Researcher: The site on this bacterial aspartate ammonia-lyase is a largely nonpolar helical surface, bordered by charges and loops. How does a 64-residue minibinder cover the greasy part while accommodating the polar rim?

The target sequence is: MLNNIRIEEDLLGTREVPADAYYGVHTLRAIENFYISNSKISDIPEFVRGMVMVKKAAAMANKELQTIPKSIANTIIQACDEVLNNGKCMDQFPVDVYQGGAGTSVNMNTNEVLANIGLELMGHQKGEYQFLNPNDHVNKCQSTNDAYPTGFRIAVYALHRETDRRHQPTGRRLPA

The starting binder is: SIFITLFLPPTDNEDDIAKVLAKLIIAAIKYKDTGEGEDEIEELEQELYDLLAESGDYELIFYI

Predicted structure:
Amino acid sequence: MLNNIRIEEDLLGTREVPADAYYGVHTLRAIENFYISNSKISDIPEFVRGMVMVKKAAAMANKELQTIPKSIANTIIQACDEVLNNGKCMDQFPVDVYQGGAGTSVNMNTNEVLANIGLELMGHQKGEYQFLNPNDHVNKCQSTNDAYPTGFRIAVYALHRETDRRHQPTGRRLPA
Amino acid sequence: SIFITLFLPPTDNEDDIAKVLAKLIIAAIKYKDTGEGEDEIEELEQELYDLLAESGDYELIFYI
């Protein structure tokens, strides 16, 4: 078990990652530095599904716009469908829930899991990011200076917030 | 800075949500590049909102 590792490299250097992990070096560094609660993103399946849905839509947009190779976009879409339809890797999101939910660590956790699923679909090994990269490919819509617009907001209504819906104006937008 | 987090329970309309969200991303990029397409964005936002309302609890945040 302890000799069951792969090596990943980032700008901080090389790091040992569990060989069977679908998260990568950025996620590993994040969980080592943040222990705010006993709750992790994997404990909230709807959150994982939501993050993966956004990545699927981004890959579909990148495919249409041809901002990444179509074969790469298709692979990312397939990886997202493995999670959404088959529950693959739902347990691979160990980042703490109180890191702000949509923070950099949660985003990179998602990018790494999807990249590694995609790599295996291509017949490559986890961590071989030269073939499918969490930043350059999965995160493409979020990484280009000119391709991603500054914000719009959609008001969200929770089931628990049905009482709040009676008091919230229809069509209200979140503040800038 | 604005970011959106989506909480998505299992739902029958997930393929439709993905398609509308992809169209919205494309329209938002076009709007940033040209300043045009606000009506299209508003229509897609309403369509996405209607689909997400069928799914139950959700919130969508774009991180910028």
């Amino acid at each position: 078990m302890l000799n069951n590792i792969r090596i990943e490299e980032d700008l901080l250097g090389t790091r040992e990652v569990p060989a069977d992990a679908y998260y990568g070096v950025h996620t590993l560094r994040a969980i080592e530095n943040f222990y705010i609660s006993n709750s992790k993103i994997s404990d909230i399946p709807e959150f994982v599904r939501g993050m993966v849905m956004v990545k699927k839509a981004a890959a579909m947009a990148n495919k249409e716009l041809q901002t990444i190779p179509k074969s790469i976009a298709n692979t990312i879409i397939q990886a997202c469908d493995e999670v959404l339809n088959n529950g693959k890797c739902m347990d691979q999101f160990p980042v703490d829930v109180y890191q702000g939910g949509a923070g950099t660590s949660v985003n990179m956790n998602t990018n790494e899991v999807l990249a590694n699923i995609g790599l295996e679909l291509m017949g490559h090994q986890k961590g071989e990011y030269q073939f499918l990269n969490p930043n350059d490919h999965v995160n493409k819509c979020q990484s280009t200076n000119d391709a991603y617009p500054t914000g719009f907001r959609i008001a969200v209504y929770a089931l628990h917030r049905e009482t709040d819906r009676r008091h919230q104006p229809t069509g209200r937008r979140l503040p800038a | 800075s604005i970011f959106i987090t989506l909480f998505l329970p299992p739902t029958d309309n997930e393929d439709d949500i993905a398609k509308v969200l992809a169209k919205l991303i494309i329209a938002a990029i076009k709007y940033k590049d040209t300043g045009e397409g606000e009506d299209e964005i508003e229509e897609l936002e309403q369509e996405l909102y209607d689909l997400l309302a069928e799914s139950g609890d959700y919130e969508l945040i774009f991180y910028i």

Modeller: Every structure and outcome here is computed, with binding judged by interface scores rather than experiments. Initially, the binder's first helix lies along target M53, V54, A57 and A61, with binder E14 and D15 pairing with target R49 and K56. Its first strand and the following loop cover target E46 and F47. Swaps are always in the binder, and each variant is compared with the current lead.

Researcher: What does Y63M do?

Modeller: It is predicted to be neutral, so the starting design stays. This second-strand tyrosine has no persistent contact, and methionine only grazes target R153, suggesting little to lose or gain.

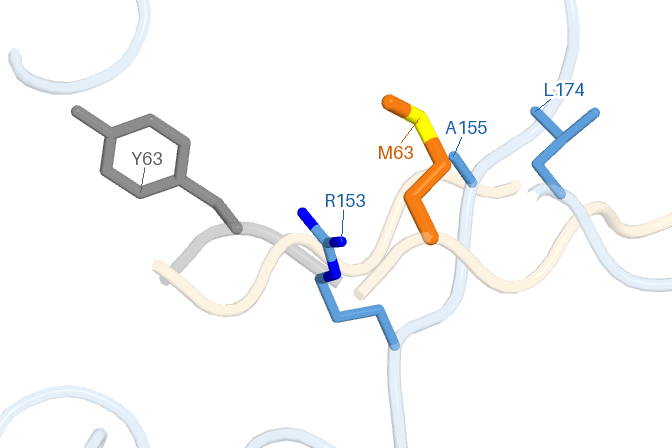
Binder Y63M near target R153, A155 and L174, with the old side chain gray, the new one orange and target residues blue. Each close-up shows one of several predicted models, with close polar atoms joined by dashes; a bond that most other predictions lack is treated as absent in the text.

Researcher: And L21A+L60Y?

Modeller: The pair ranks about level and is not kept. In the first helix, alanine gives up leucine's contact with target V54 and only brushes target A57. Position 60, in the second strand, stays peripheral. The binder resettles, bringing its I2 against target Q142, which may offset the loss.

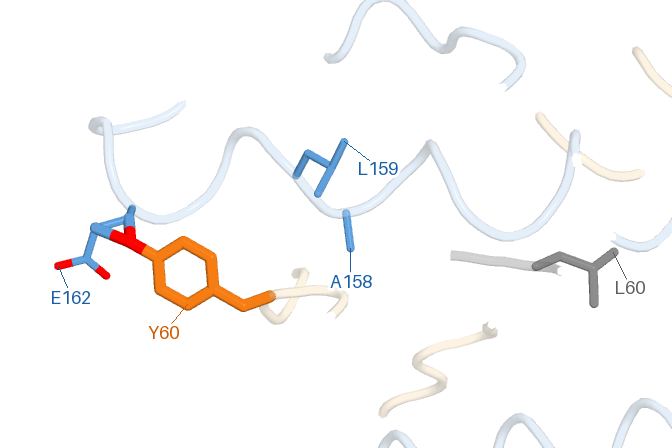
Binder L60Y beside target A158, L159 and E162.

Researcher: How does S55A fare?

Modeller: Computed binding goes up, making this the current lead. Neither serine nor alanine at this loop position holds onto the target. The binder moves and sheds some packing elsewhere, so the contacts do not explain the gain.

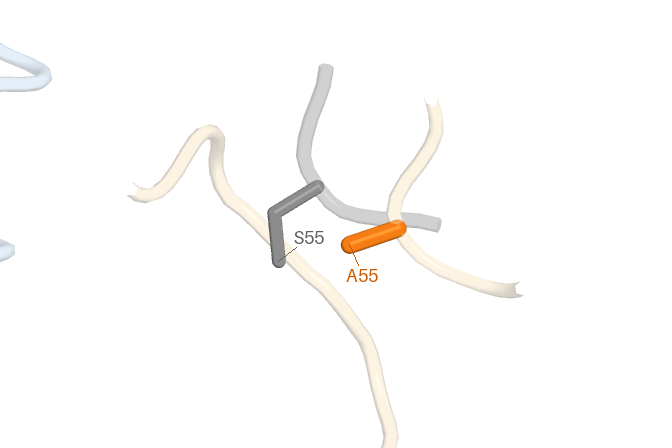
Binder S55A, with no target residue near enough to draw.

Researcher: What about L8M?

Modeller: It is inferior by the score and is dropped. This loop residue keeps its backbone hydrogen bond to target E46 and its contact with target M53, but loses its backbone bond to target R49. Branched leucine may seat the loop better than flexible methionine.

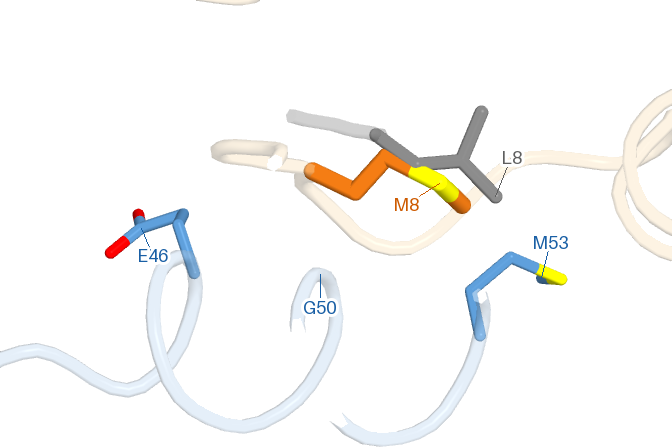
Binder L8M with target E46, G50 and M53.

Researcher: What happens with E45I?

Modeller: Computed binding is essentially unchanged, as is the current lead. The second helix loses a salt bridge to target R173, and isoleucine finds no lasting partner. That charge pair appears dispensable.

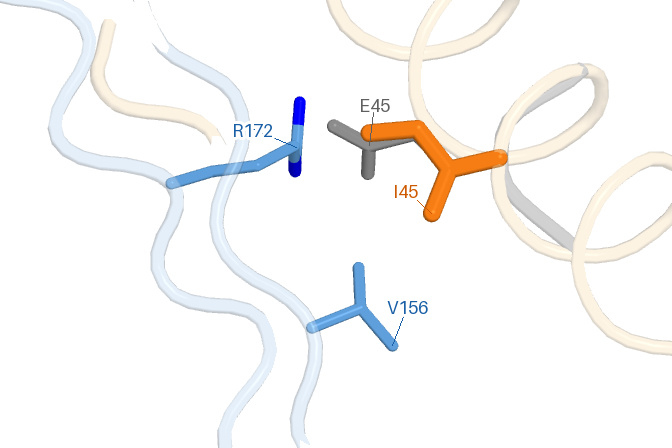
Binder E45I near target V156 and R172.

Researcher: And A18G+Y63A?

Modeller: Computed binding drops sharply, and both are discarded. Binder A18 rests against target K56 and M60, whereas glycine only skims the surface and generally destabilizes helices. In the current lead, binder Y63 hydrogen-bonds to target Y148 and lies against target L174, and alanine does neither. The binder D15 salt bridge also disappears. Either swap could be responsible.

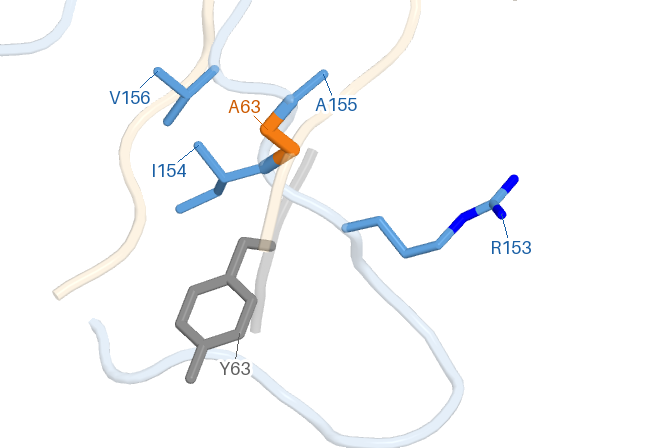
Binder Y63A beside target R153, I154, A155 and V156.

Researcher: What of L8M+E45I together?

Modeller: The combination ranks worse and is set aside. Again the loop's bond to target R49 and the salt bridge to target R173 go. Since E45I alone is neutral, L8M is the likelier cause.

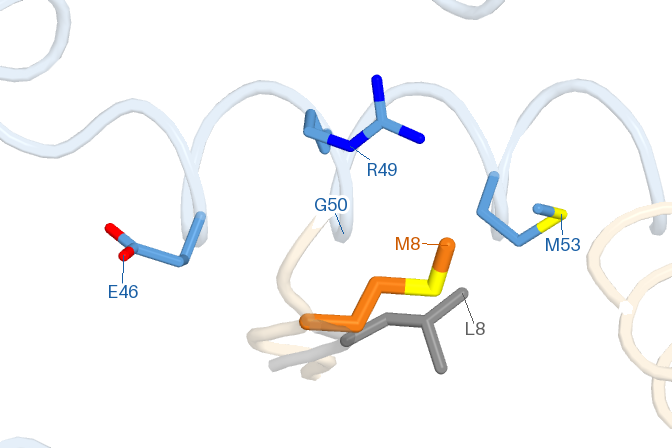
Binder L8M among target E46, R49, G50 and M53.

Researcher: How about D15E+E59Y?

Modeller: This variant is superior by the score and becomes the current lead. The longer glutamate in the first helix keeps the salt bridge to target K56, though it approaches the like-charged target D81. In the second strand, tyrosine makes no stable contact where glutamate grazed target A158. Binder L6 gains target V54, but binder L8 loses its bond to target R49, so that bond alone cannot decide the ranking. Neither swap can be credited separately.

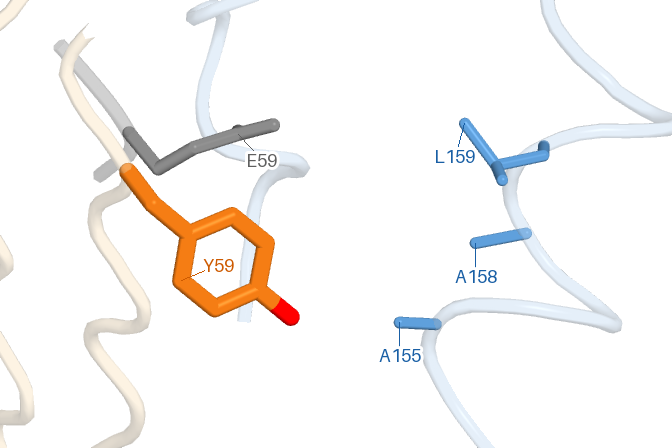
Binder E59Y near target A155, A158 and L159.

Researcher: What does L8Q+P9I give?

Modeller: It is predicted to be strongly deleterious and is not retained. No reliable bound arrangement emerges. Before the swaps, binder L8 bonds to the backbone of target E46, which binder P9 lightly touches. A polar side chain and the loss of proline's rigidity might unsettle this loop.

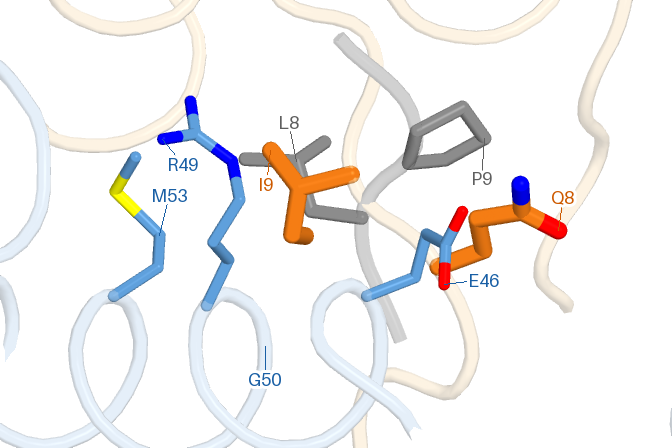
Binder L8Q+P9I with target E46, R49, G50 and M53.

Researcher: And I2K+Y63F?

Modeller: These rank far worse, so the current lead holds. Near the binder's N-terminus, I2 pairs its backbone with target C141 and S143, while lysine merely brushes target T144 and T150. Binder Y63 now leans on target I154, a contact phenylalanine lacks. Lost backbone pairing is a plausible cause, but the swaps are not separated.

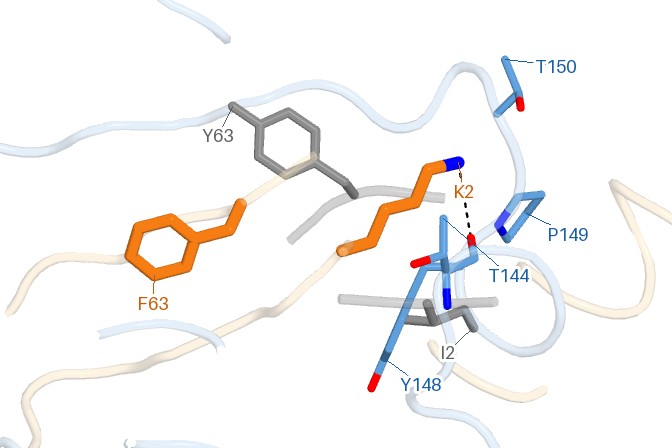
Binder I2K+Y63F, with target T144, Y148, P149 and T150.

Researcher: What comes of S1H+A22L?

Modeller: The variant is far inferior by the score and is dropped, with no trustworthy placement on the target. In the current lead, the terminal serine touches target S143, and binder A22 nestles against target A57 and M60. Leucine may be too bulky between the helices, although histidine could contribute.

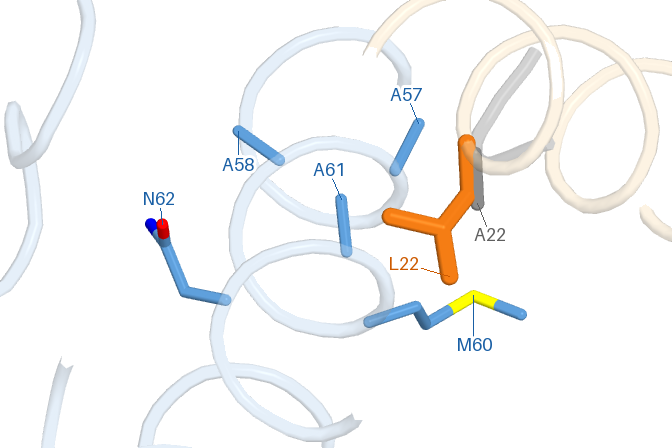
Binder A22L overlaid on the earlier pose, beside target A57, M60 and A61.

Researcher: How does E14Q+L21M compare?

Modeller: Computed binding goes down, and neither is kept. Glutamine trades the first helix's salt bridge with target R49 for hydrogen bonds to target R49 and N85. Methionine reaches beyond target A57 to target M53 and V54, while binder I4 and L6 lose target V54. The new contacts may not repay the lost charge pair and strand packing.

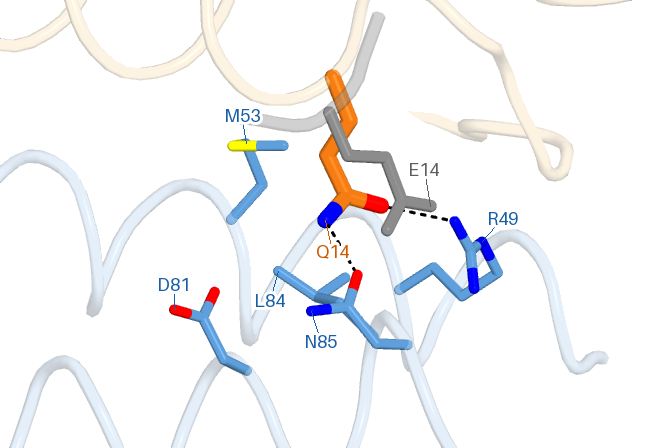
Binder E14Q with target R49, M53, L84 and N85.

Researcher: And F3L+L21Y?

Modeller: The pair is predicted to be very deleterious and is left behind. In the first strand, position 3 exchanges aromatic contact with target Y148 for target G103. Tyrosine at 21 reaches target V54, which binder I4 loses. As with methionine, a larger residue may crowd the strand, though neither is tested alone.

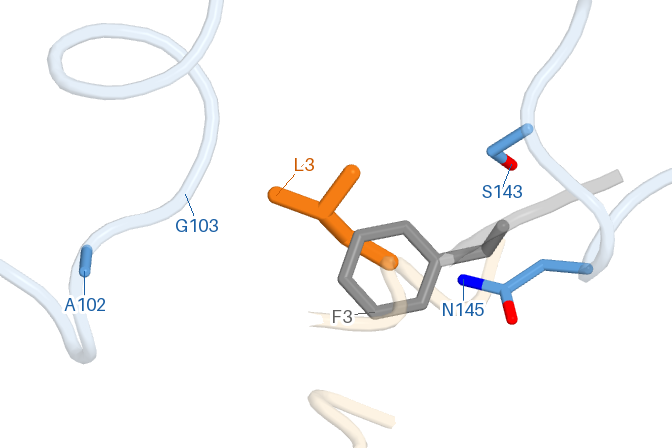
Binder F3L near target A102, G103, S143 and N145.

Researcher: What about E45K+Y58E?

Modeller: It ranks worse, leaving the current lead in place. Lysine removes the salt bridge to target R173, while the loop glutamate gains a backbone bond and packing with target L159 that tyrosine lacked. Losing that bridge is neutral with E45I, so the added positive charge or the altered loop may be the problem.

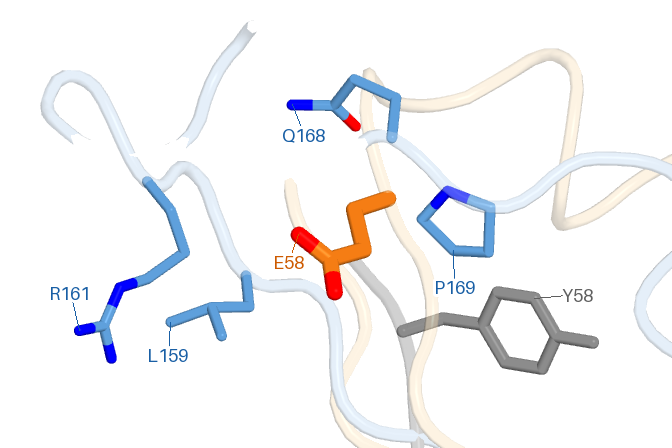
Binder Y58E beside target L159, R161, Q168 and P169.

Researcher: What does F3H+I61R do?

Modeller: It is predicted to be beneficial and becomes the current lead. Histidine lies against target D146 instead of target Y148, a reasonable setting for a polar ring. In the second strand, arginine reaches target L174, where isoleucine had no regular partner. Binder L8 also regains its bond to target R49. The credit could belong to either swap or both.

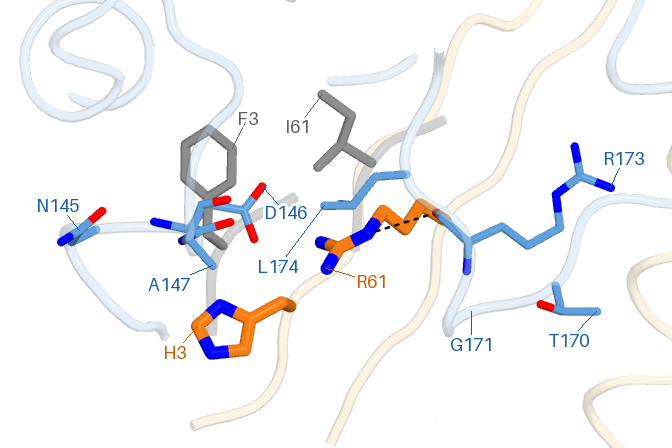
Binder F3H+I61R with target D146, A147, R173 and L174.

Researcher: And T5I+F7I?

Modeller: This is inferior by the score and is not adopted. In the first strand, isoleucine at 5 meets target Y148 and F152, where threonine made only glancing contacts. Isoleucine at 7 keeps target E46 and F47 but exchanges target I44 and Y157 for target F152 and L159. The broad phenyl ring may fill that spot better.

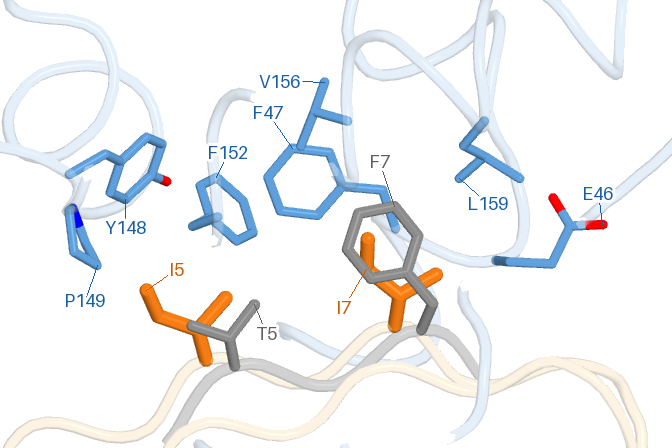
Binder T5I+F7I among target E46, F47, Y148, F152 and L159.

Researcher: How does T5V+E15D fare?

Modeller: Computed binding falls, so the current lead stands. Valine only skims target F152 and A155. Aspartate keeps the salt bridge to target K56 and avoids target D81, so the contacts offer no clear explanation. Threonine's hydroxyl or glutamate's reach may matter.

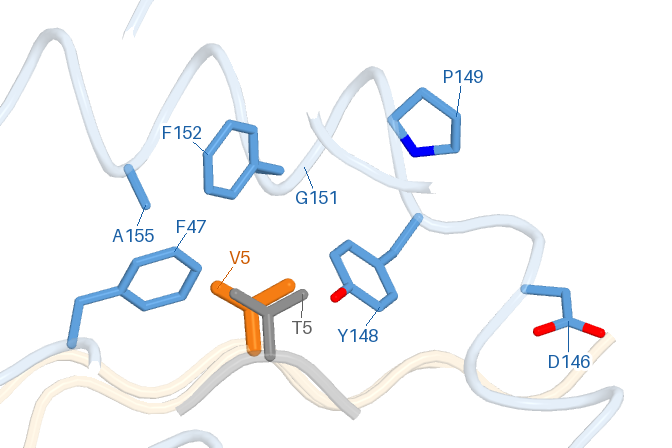
Binder T5V near target F47, D146, F152 and A155.

Researcher: Which design ranks best overall?

Modeller: The one carrying F3H+D15E+S55A+E59Y+I61R. It ranks far better than the start, with a confidently predicted interface in which binder Y59 now touches target Y157.

Its sequence is: SIHITLFLPPTDNEEDIAKVLAKLIIAAIKYKDTGEGEDEIEELEQELYDLLAEAGDYYLRFYI

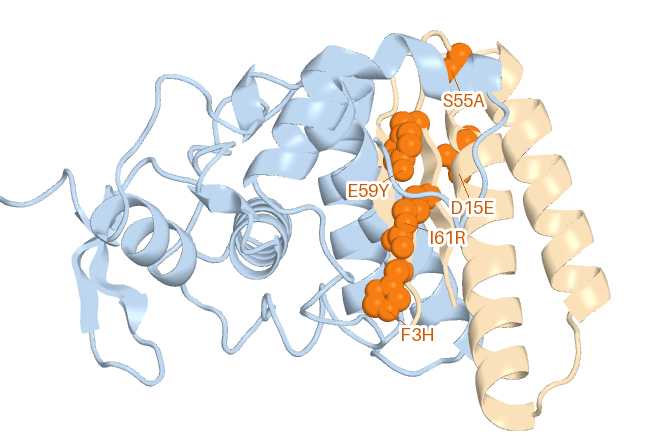
The final complex, with the target pale blue, the binder pale orange and side chains changed from the start as orange spheres.

Researcher: So what does this target want from a binder?

Modeller: The predictions favor nonpolar coverage of target M53 through A61 by binder I4, L6, I17, L21, I25 and I26, with small alanines at binder 18 and 22 where the helices meet closely. They favor binder F7 over target F47, leucine at binder 8 with its backbone bonded to target E46, and glutamates at binder 14 and 15 facing target R49 and K56. Around the edge, the preferred binder combination is H3, T5, A55, Y59 and R61, while the charge pair at binder 45 seems optional.

They argue against replacing binder L8. More tentatively, because the evidence comes from paired swaps, they disfavor glycine at binder 18, extra bulk at 21 or 22, removing the ring at 7 or the charge at 14, and disturbing the N-terminal backbone pairing. Added contacts alone do not ensure better predicted binding.